Student: Which surface of the target does this nanobody cover? The target is a bacterial DUF465 domain-containing protein: MSLSEEEIEQIKQKLAVLKIEHRDLDTAIGSLQQQAYVDQMQMRRMKKRKLFLKDMIHRLESMLIPDMPA

The starting nanobody is: QVQLQESGGGLVQPGGSLRLSCAASGRIFFIFSYGWFRQAPGKGREFVASIDYDGRNTDYTDSVKGRFTISRDNAKNTMYLQMNNLKPEDTATYYCARGLLFSGIRDPNGRMHWGQGTQVTVSS

Computed backbone of the complex, before any changes:
């Protein structure tokens, strides 16, 4: 049940990359929404990816919380 | 120190199908890319297929495209290789592998964690 030190470090490394990807995607979505023409399928795919990244980040951050009373 | 365990190998006739499984230990299966390699007697280990951590990108060696499908179930910590229309040249020991956190899975000499292997034999 507990994470090893190696697993904790790998989670932290993955989190850093996911947070950058999420931020870049959020910026890209904002830029596309300001254009005169917006490809709705592209926008939908980008928003779906953004939600996926948010859920991954939340899950990994939750795994890093120290062992807690039940 | 992830542990990888392959299963699902066996003897099949040409044209047959098998599904290989790779079960991974630990709690962080879902952040890694995984792949399958194979090694026939007297040959080097060769890349077969890979799948990214999120399942979006898959890759296949040319000789298996259209016949093999890699997939993963992050809830079960398991990766799969569905092998259809098997041919005698597919006979090999099949190994699952976990790549480095941010590296692709193509080079059999790269730093990877390997399973023990499962034998697939395609013979009349």

Tutor: It covers the target's N-terminal residues and two helical stretches, Glu6 to Leu18 and Arg49 to Met63, where hydrophobic and charged side chains mingle. All structures and binding effects here are computed, not measured in a laboratory. Numbering is sequential along each chain, with no antibody scheme.

Student: With the starting design as the reference, what does Tyr53Phe in CDR2 do?

Tutor: The change is computed to be unfavorable. Tyr53 rests against target Lys14, Phe52 and Met56 and hydrogen-bonds to Arg49. Phenylalanine keeps that packing and adds target Leu18, but lacks the hydroxyl, so the lost bond probably explains the cost.

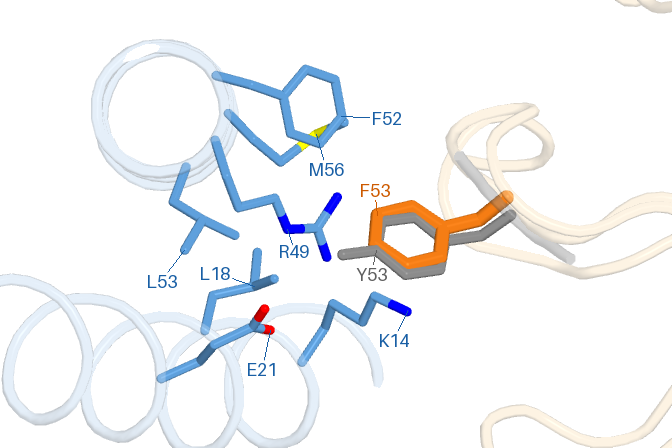
Tyr53Phe near target Lys14, Arg49 and Phe52, with the old side chain gray, the new one orange and target residues blue. Throughout, dashed lines are the polar contacts of just the one model drawn; some don't hold up in repeat predictions, and the text doesn't count them.

Student: And Asp54Phe in CDR2 with Leu101Phe in CDR3?

Tutor: This variant is far less likely to bind, by the model, and has no reliable placement. Asp54 forms a salt bridge with target Arg49, while Leu101 lies against target Gln10, Gln13 and Lys14. Lost charge or added bulk could be responsible.

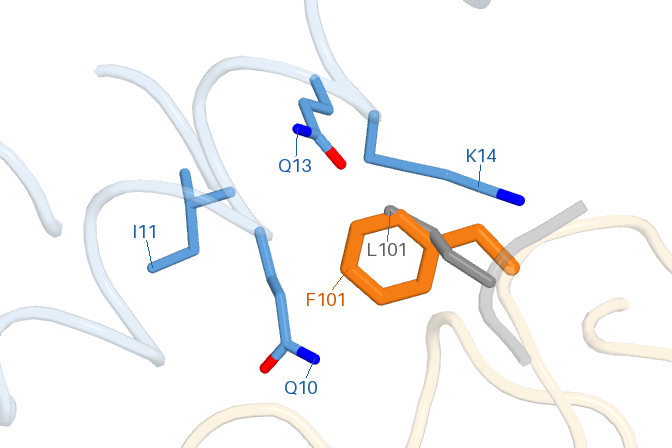
Leu101Phe, overlaid on the reference pose, near target Gln10, Gln13 and Lys14.

Student: What about Phe30Leu and Phe32Leu in CDR1?

Tutor: Together they are computed to be strongly unfavorable, leaving the pose uncertain. Phe30 covers target Met56, Arg59, Leu60 and Met63, and Phe32 touches target Gln10. Leucines may fill these spaces poorly, though neither change is isolated.

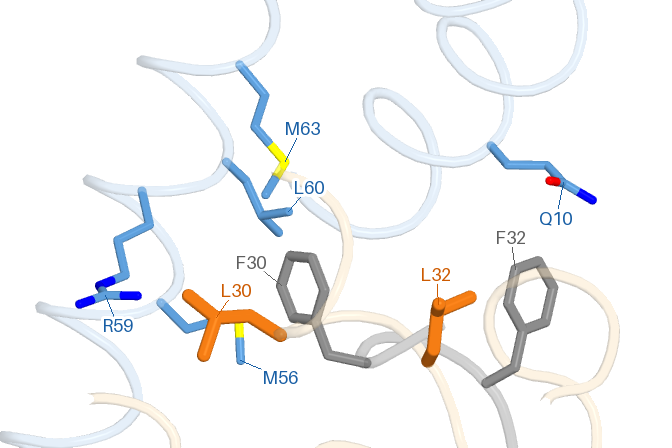
Phe30Leu and Phe32Leu near target Gln10, Met56 and Leu60.

Student: How does Gly26Leu in CDR1 fare with Asp54Tyr?

Tutor: The model rates it less likely to bind. Position 26 only grazes target Glu7 either way. Tyr54 lies against target Arg49 and Phe52 without the salt bridge. Binder Tyr53 gains a hydrogen bond to target Glu21, but binder Arg27 loses those to Met1 and Glu7.

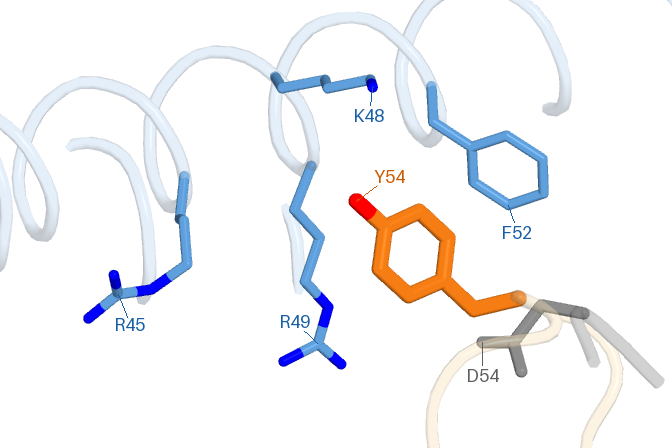
Asp54Tyr near target Arg49 and Phe52.

Student: What happens with Tyr53Met?

Tutor: The computed effect is strongly unfavorable. Methionine still reaches target Lys14, Phe52 and Met56, but the Arg49 hydrogen bond goes, and binder Leu101 loses target Gln13 and Lys14. Since phenylalanine costs less, the rigid ring probably matters too.

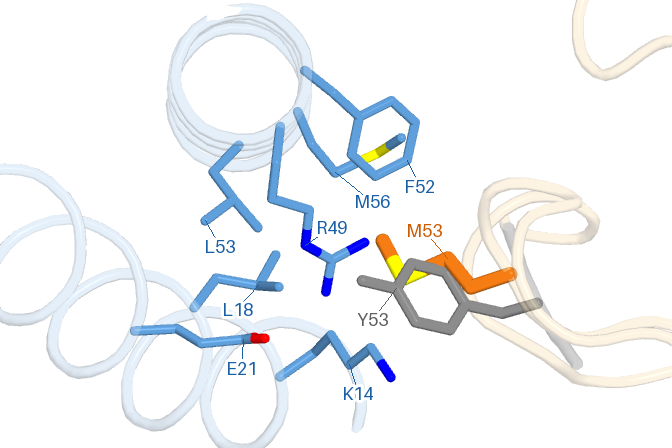
Tyr53Met near target Lys14, Phe52 and Met56.

Student: And Ile28Phe in CDR1?

Tutor: By the model, it is less likely to bind. Ile28 fits against target Glu7, Gln10 and Ile11. Phenylalanine meets Leu3 and Met63 instead, in a shifted pose where binder Arg27 loses its hydrogen bonds. The ring may be too large for the original site.

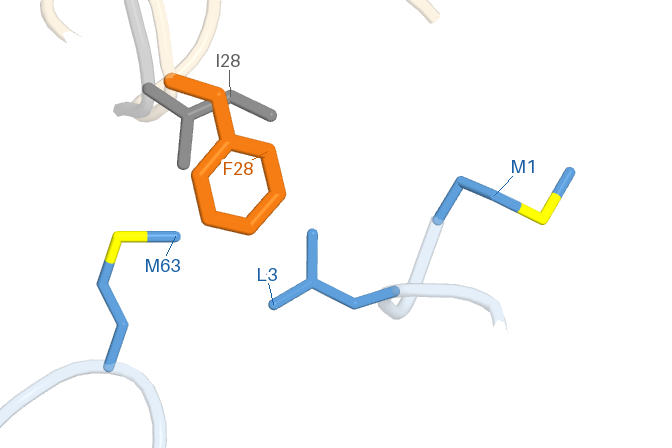
Ile28Phe near target Leu3 and Met63, with the old binder overlaid on the new pose.

Student: What about Phe30Leu with Arg98Gly in CDR3?

Tutor: That pair is computed to be very unfavorable, with no dependable pose. Arg98 only brushes target Gln10, so shrinking Phe30 on the patch around target Leu60 is a natural suspect, but glycine could also loosen CDR3.

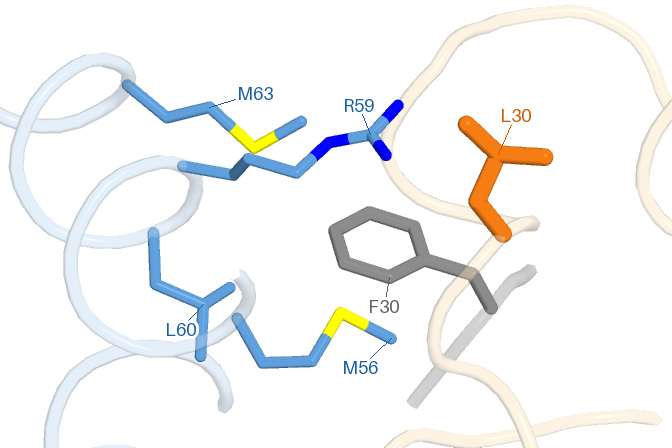
Phe30Leu near target Met56, Arg59, Leu60 and Met63.

Student: What does Ile31Phe in CDR1 do?

Tutor: It makes binding much less likely, by the model, and no clear pose emerges. Ile31 sits between the helices, touching target Gln10, Lys14 and Leu60, its backbone hydrogen-bonded to Lys14. A ring probably crowds that space.

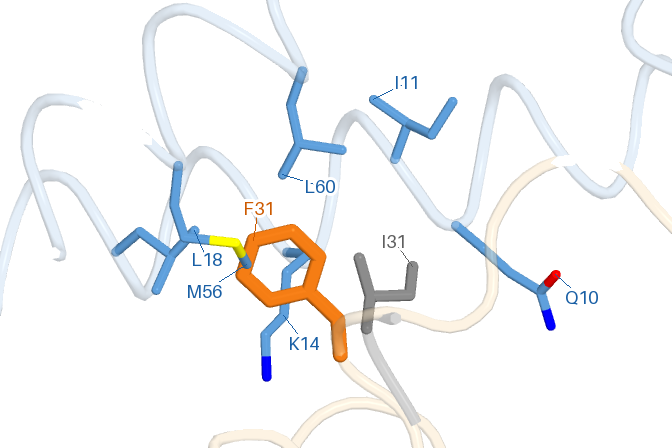
Ile31Phe, overlaid on the reference pose, near target Gln10, Lys14 and Leu60.

Student: And Asp54Gln?

Tutor: It is computed to be strongly unfavorable, without a trustworthy pose. Aspartate touches target Phe52 and pairs with Arg49, and neutral glutamine cannot form that salt bridge. Charge probably helps, although the Tyr54 variant retains a pose without it.

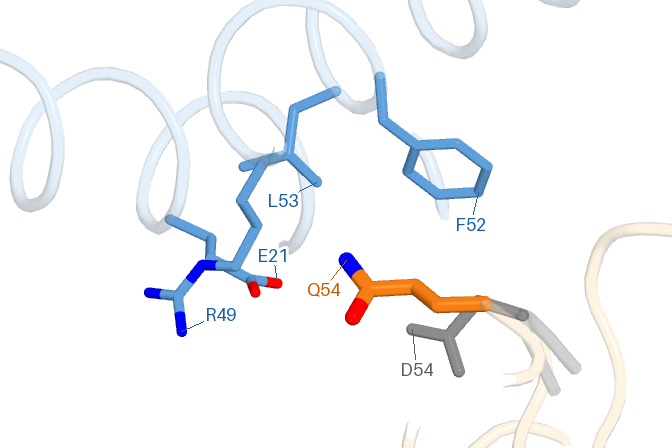
Asp54Gln near target Arg49 and Phe52.

Student: How about Ile31Thr?

Tutor: The model finds this variant far less likely to bind and cannot place it confidently. Threonine is branched like isoleucine but smaller and polar, presumably a poor partner for target Leu60. Taken with Ile31Phe, this suggests both size and hydrophobicity count.

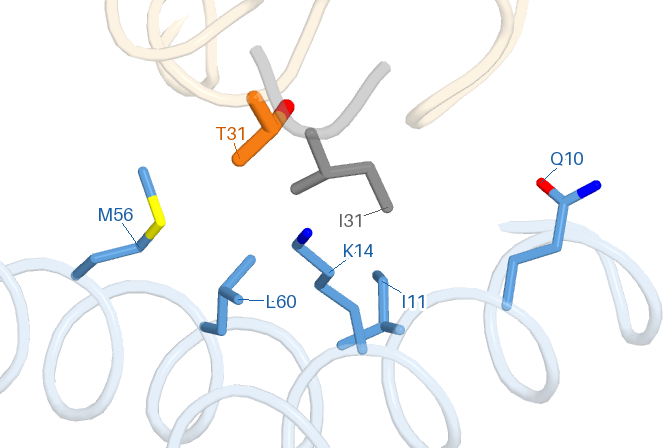
Ile31Thr near target Gln10, Lys14 and Leu60.

Student: What of Phe30Glu with Tyr53Val?

Tutor: The pair is computed to be highly unfavorable, and the pose is unresolved. Glutamate brings charge to the greasy patch of target Met56, Leu60 and Met63, while valine drops the ring and hydroxyl facing target Phe52 and Arg49. Either could hurt.

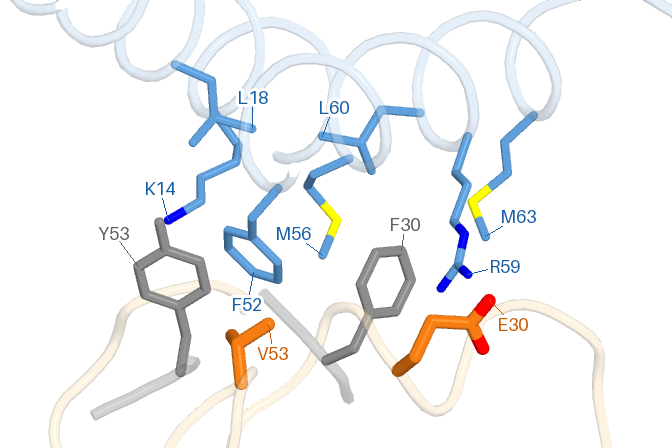
Phe30Glu and Tyr53Val near target Phe52, Met56 and Leu60.

Student: And Arg56Ser in CDR2 with Met112Asp in CDR3?

Tutor: This variant is more likely to bind, by the model, and becomes the reference. Binder Arg56 sits against target Arg49, so serine plausibly relieves repulsion. Neither new residue steadily touches the target, but binder Arg98 gains a salt bridge to Glu6, while binder Phe102 loses Gln13. Neither change can be credited alone.

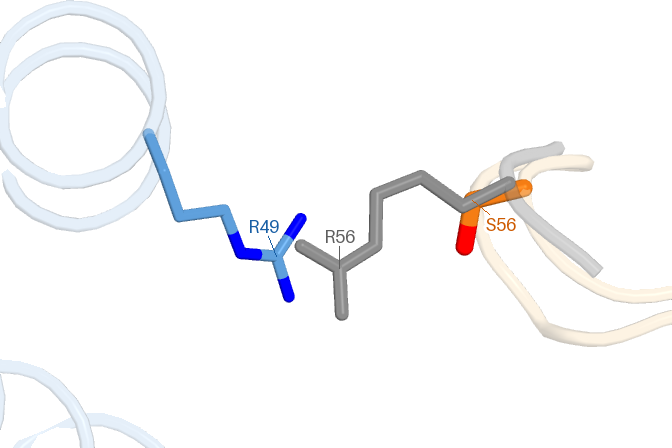
Arg56Ser near target Arg49.

Student: From there, what does Arg27Leu in CDR1 do?

Tutor: Its computed effect is very unfavorable. Arg27 hydrogen-bonds to the backbone of target Met1, lies along Leu3 and Met63, and bonds to Glu7 through its own backbone. Leucine merely grazes Met1, suggesting that arginine's reach and polar tip anchor this end.

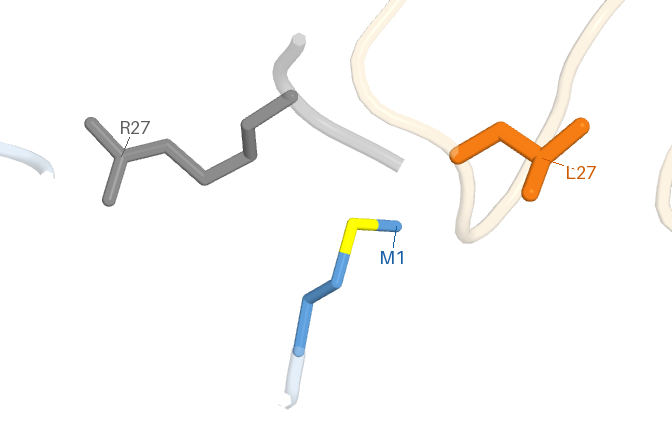
Arg27Leu near target Met1, with the old binder overlaid on the new pose.

Student: And Tyr53Phe on this reference?

Tutor: The variant is less likely to bind, by the model. The ring keeps target Lys14, Phe52 and Met56, but the Arg49 hydrogen bond disappears, again pointing to the hydroxyl.

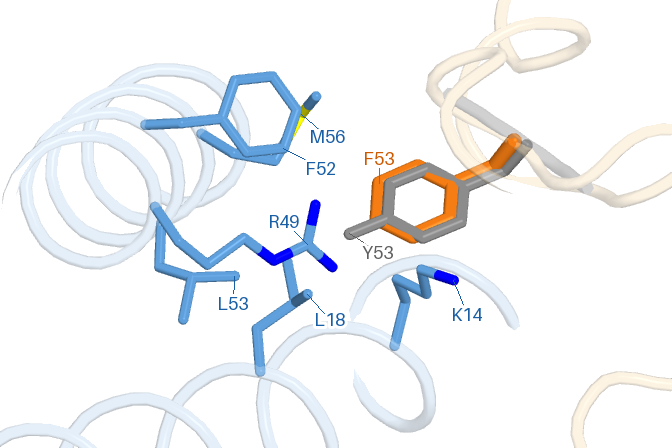
Tyr53Phe near target Lys14, Arg49, Phe52 and Met56.

Student: What about Tyr53Lys?

Tutor: It is computed to be strongly unfavorable, with no credible pose. Lysine removes the ring and brings positive charge near target Lys14 and Arg49, where repulsion is likely.

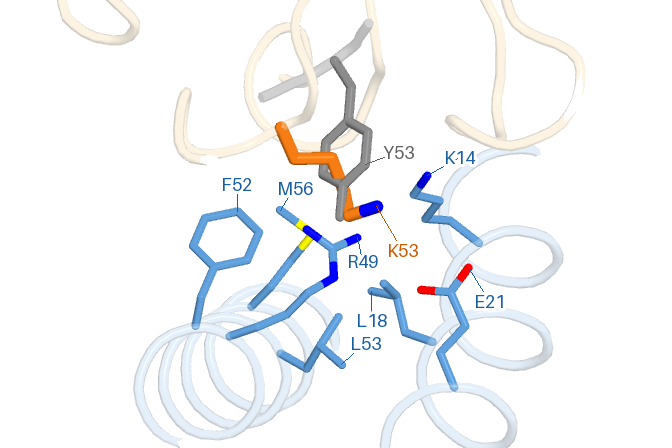
Tyr53Lys near target Lys14, Arg49 and Phe52.

Student: How does Leu100Asn in CDR3 fare?

Tutor: The change is computed to be favorable and joins the reference. Neither side chain steadily contacts the target, though binder Phe102 regains target Gln13. Direct contacts do not explain the result; asparagine may influence the loop's shape.

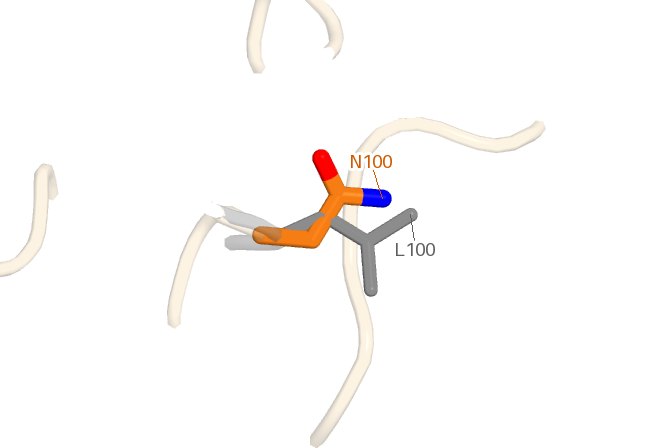
Leu100Asn, with no target residue close enough to be drawn.

Student: And Phe30Trp with Phe102Ser in CDR3?

Tutor: By the model, this variant is much less likely to bind. Trp30 keeps target Met56, Arg59 and Leu60 but misses Met63. Ser102 gives up phenylalanine's contacts with target Gln13 and Val17, and binder Ile31 and Leu101 both lose Gln10. The loss may come from either site.

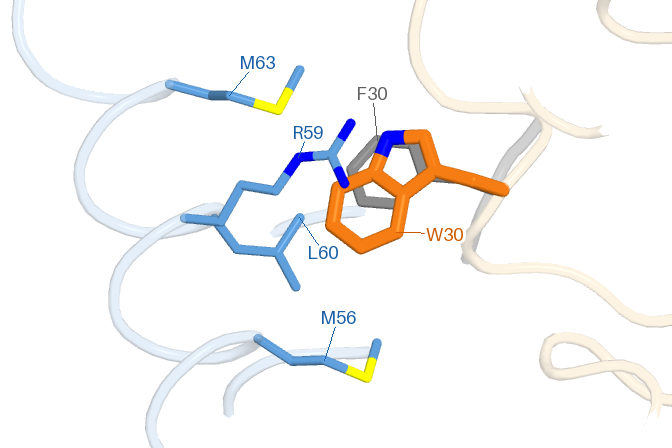
Phe30Trp near target Met56, Arg59, Leu60 and Met63.

Student: What about Phe32Tyr with Tyr53Phe?

Tutor: The combination is computed to be strongly unfavorable. Tyr32 adds a hydrogen bond to target Gln10, and binder Gln1 gains a backbone bond to Glu6. However, Phe53 lacks the Arg49 bond, and binder Arg98 loses its Glu6 salt bridge. Tyr53Phe alone costs less on earlier references, hinting that Tyr32 adds to the penalty.

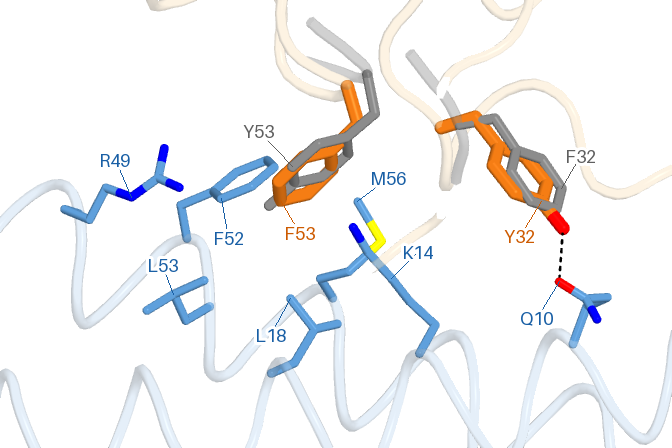
Phe32Tyr and Tyr53Phe near target Gln10, Arg49 and Phe52.

Student: Which design comes out best overall?

Tutor: The one carrying Arg56Ser, Leu100Asn and Met112Asp. By the model, it is far more likely to bind than the start, with a confidently predicted interface: QVQLQESGGGLVQPGGSLRLSCAASGRIFFIFSYGWFRQAPGKGREFVASIDYDGSNTDYTDSVKGRFTISRDNAKNTMYLQMNNLKPEDTATYYCARGNLFSGIRDPNGRDHWGQGTQVTVSS

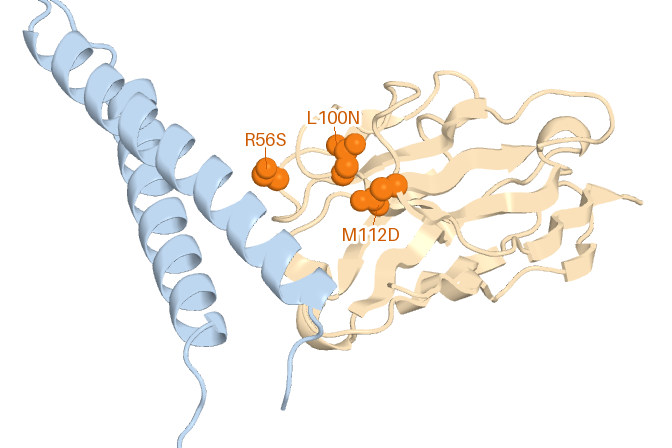
The final complex, with the target pale blue, the binder pale orange and side chains that differ from the start as orange spheres.

Student: So what does this target want from a binder?

Tutor: The predictions favor long, polar Arg27 reaching the target's N-terminus, compact hydrophobic Ile28 and Ile31 against its helices, and Tyr53 and Asp54 offering a ring, a hydroxyl and a negative charge around target Phe52 and Arg49.

They also favor keeping Phe30 on the target's Met56, Leu60 and Met63 patch, and Phe32, Leu101 and Phe102 along its first helix, though these are only changed in pairs. Binder Arg98 adds a salt bridge to target Glu6, and the preferred design has polar residues at binder positions 56, 100 and 112, none in steady contact.

The predictions argue against rings at binder positions 28 and 31, a small polar residue at 31, losing the Tyr53 hydroxyl, and positive charge beside target Arg49.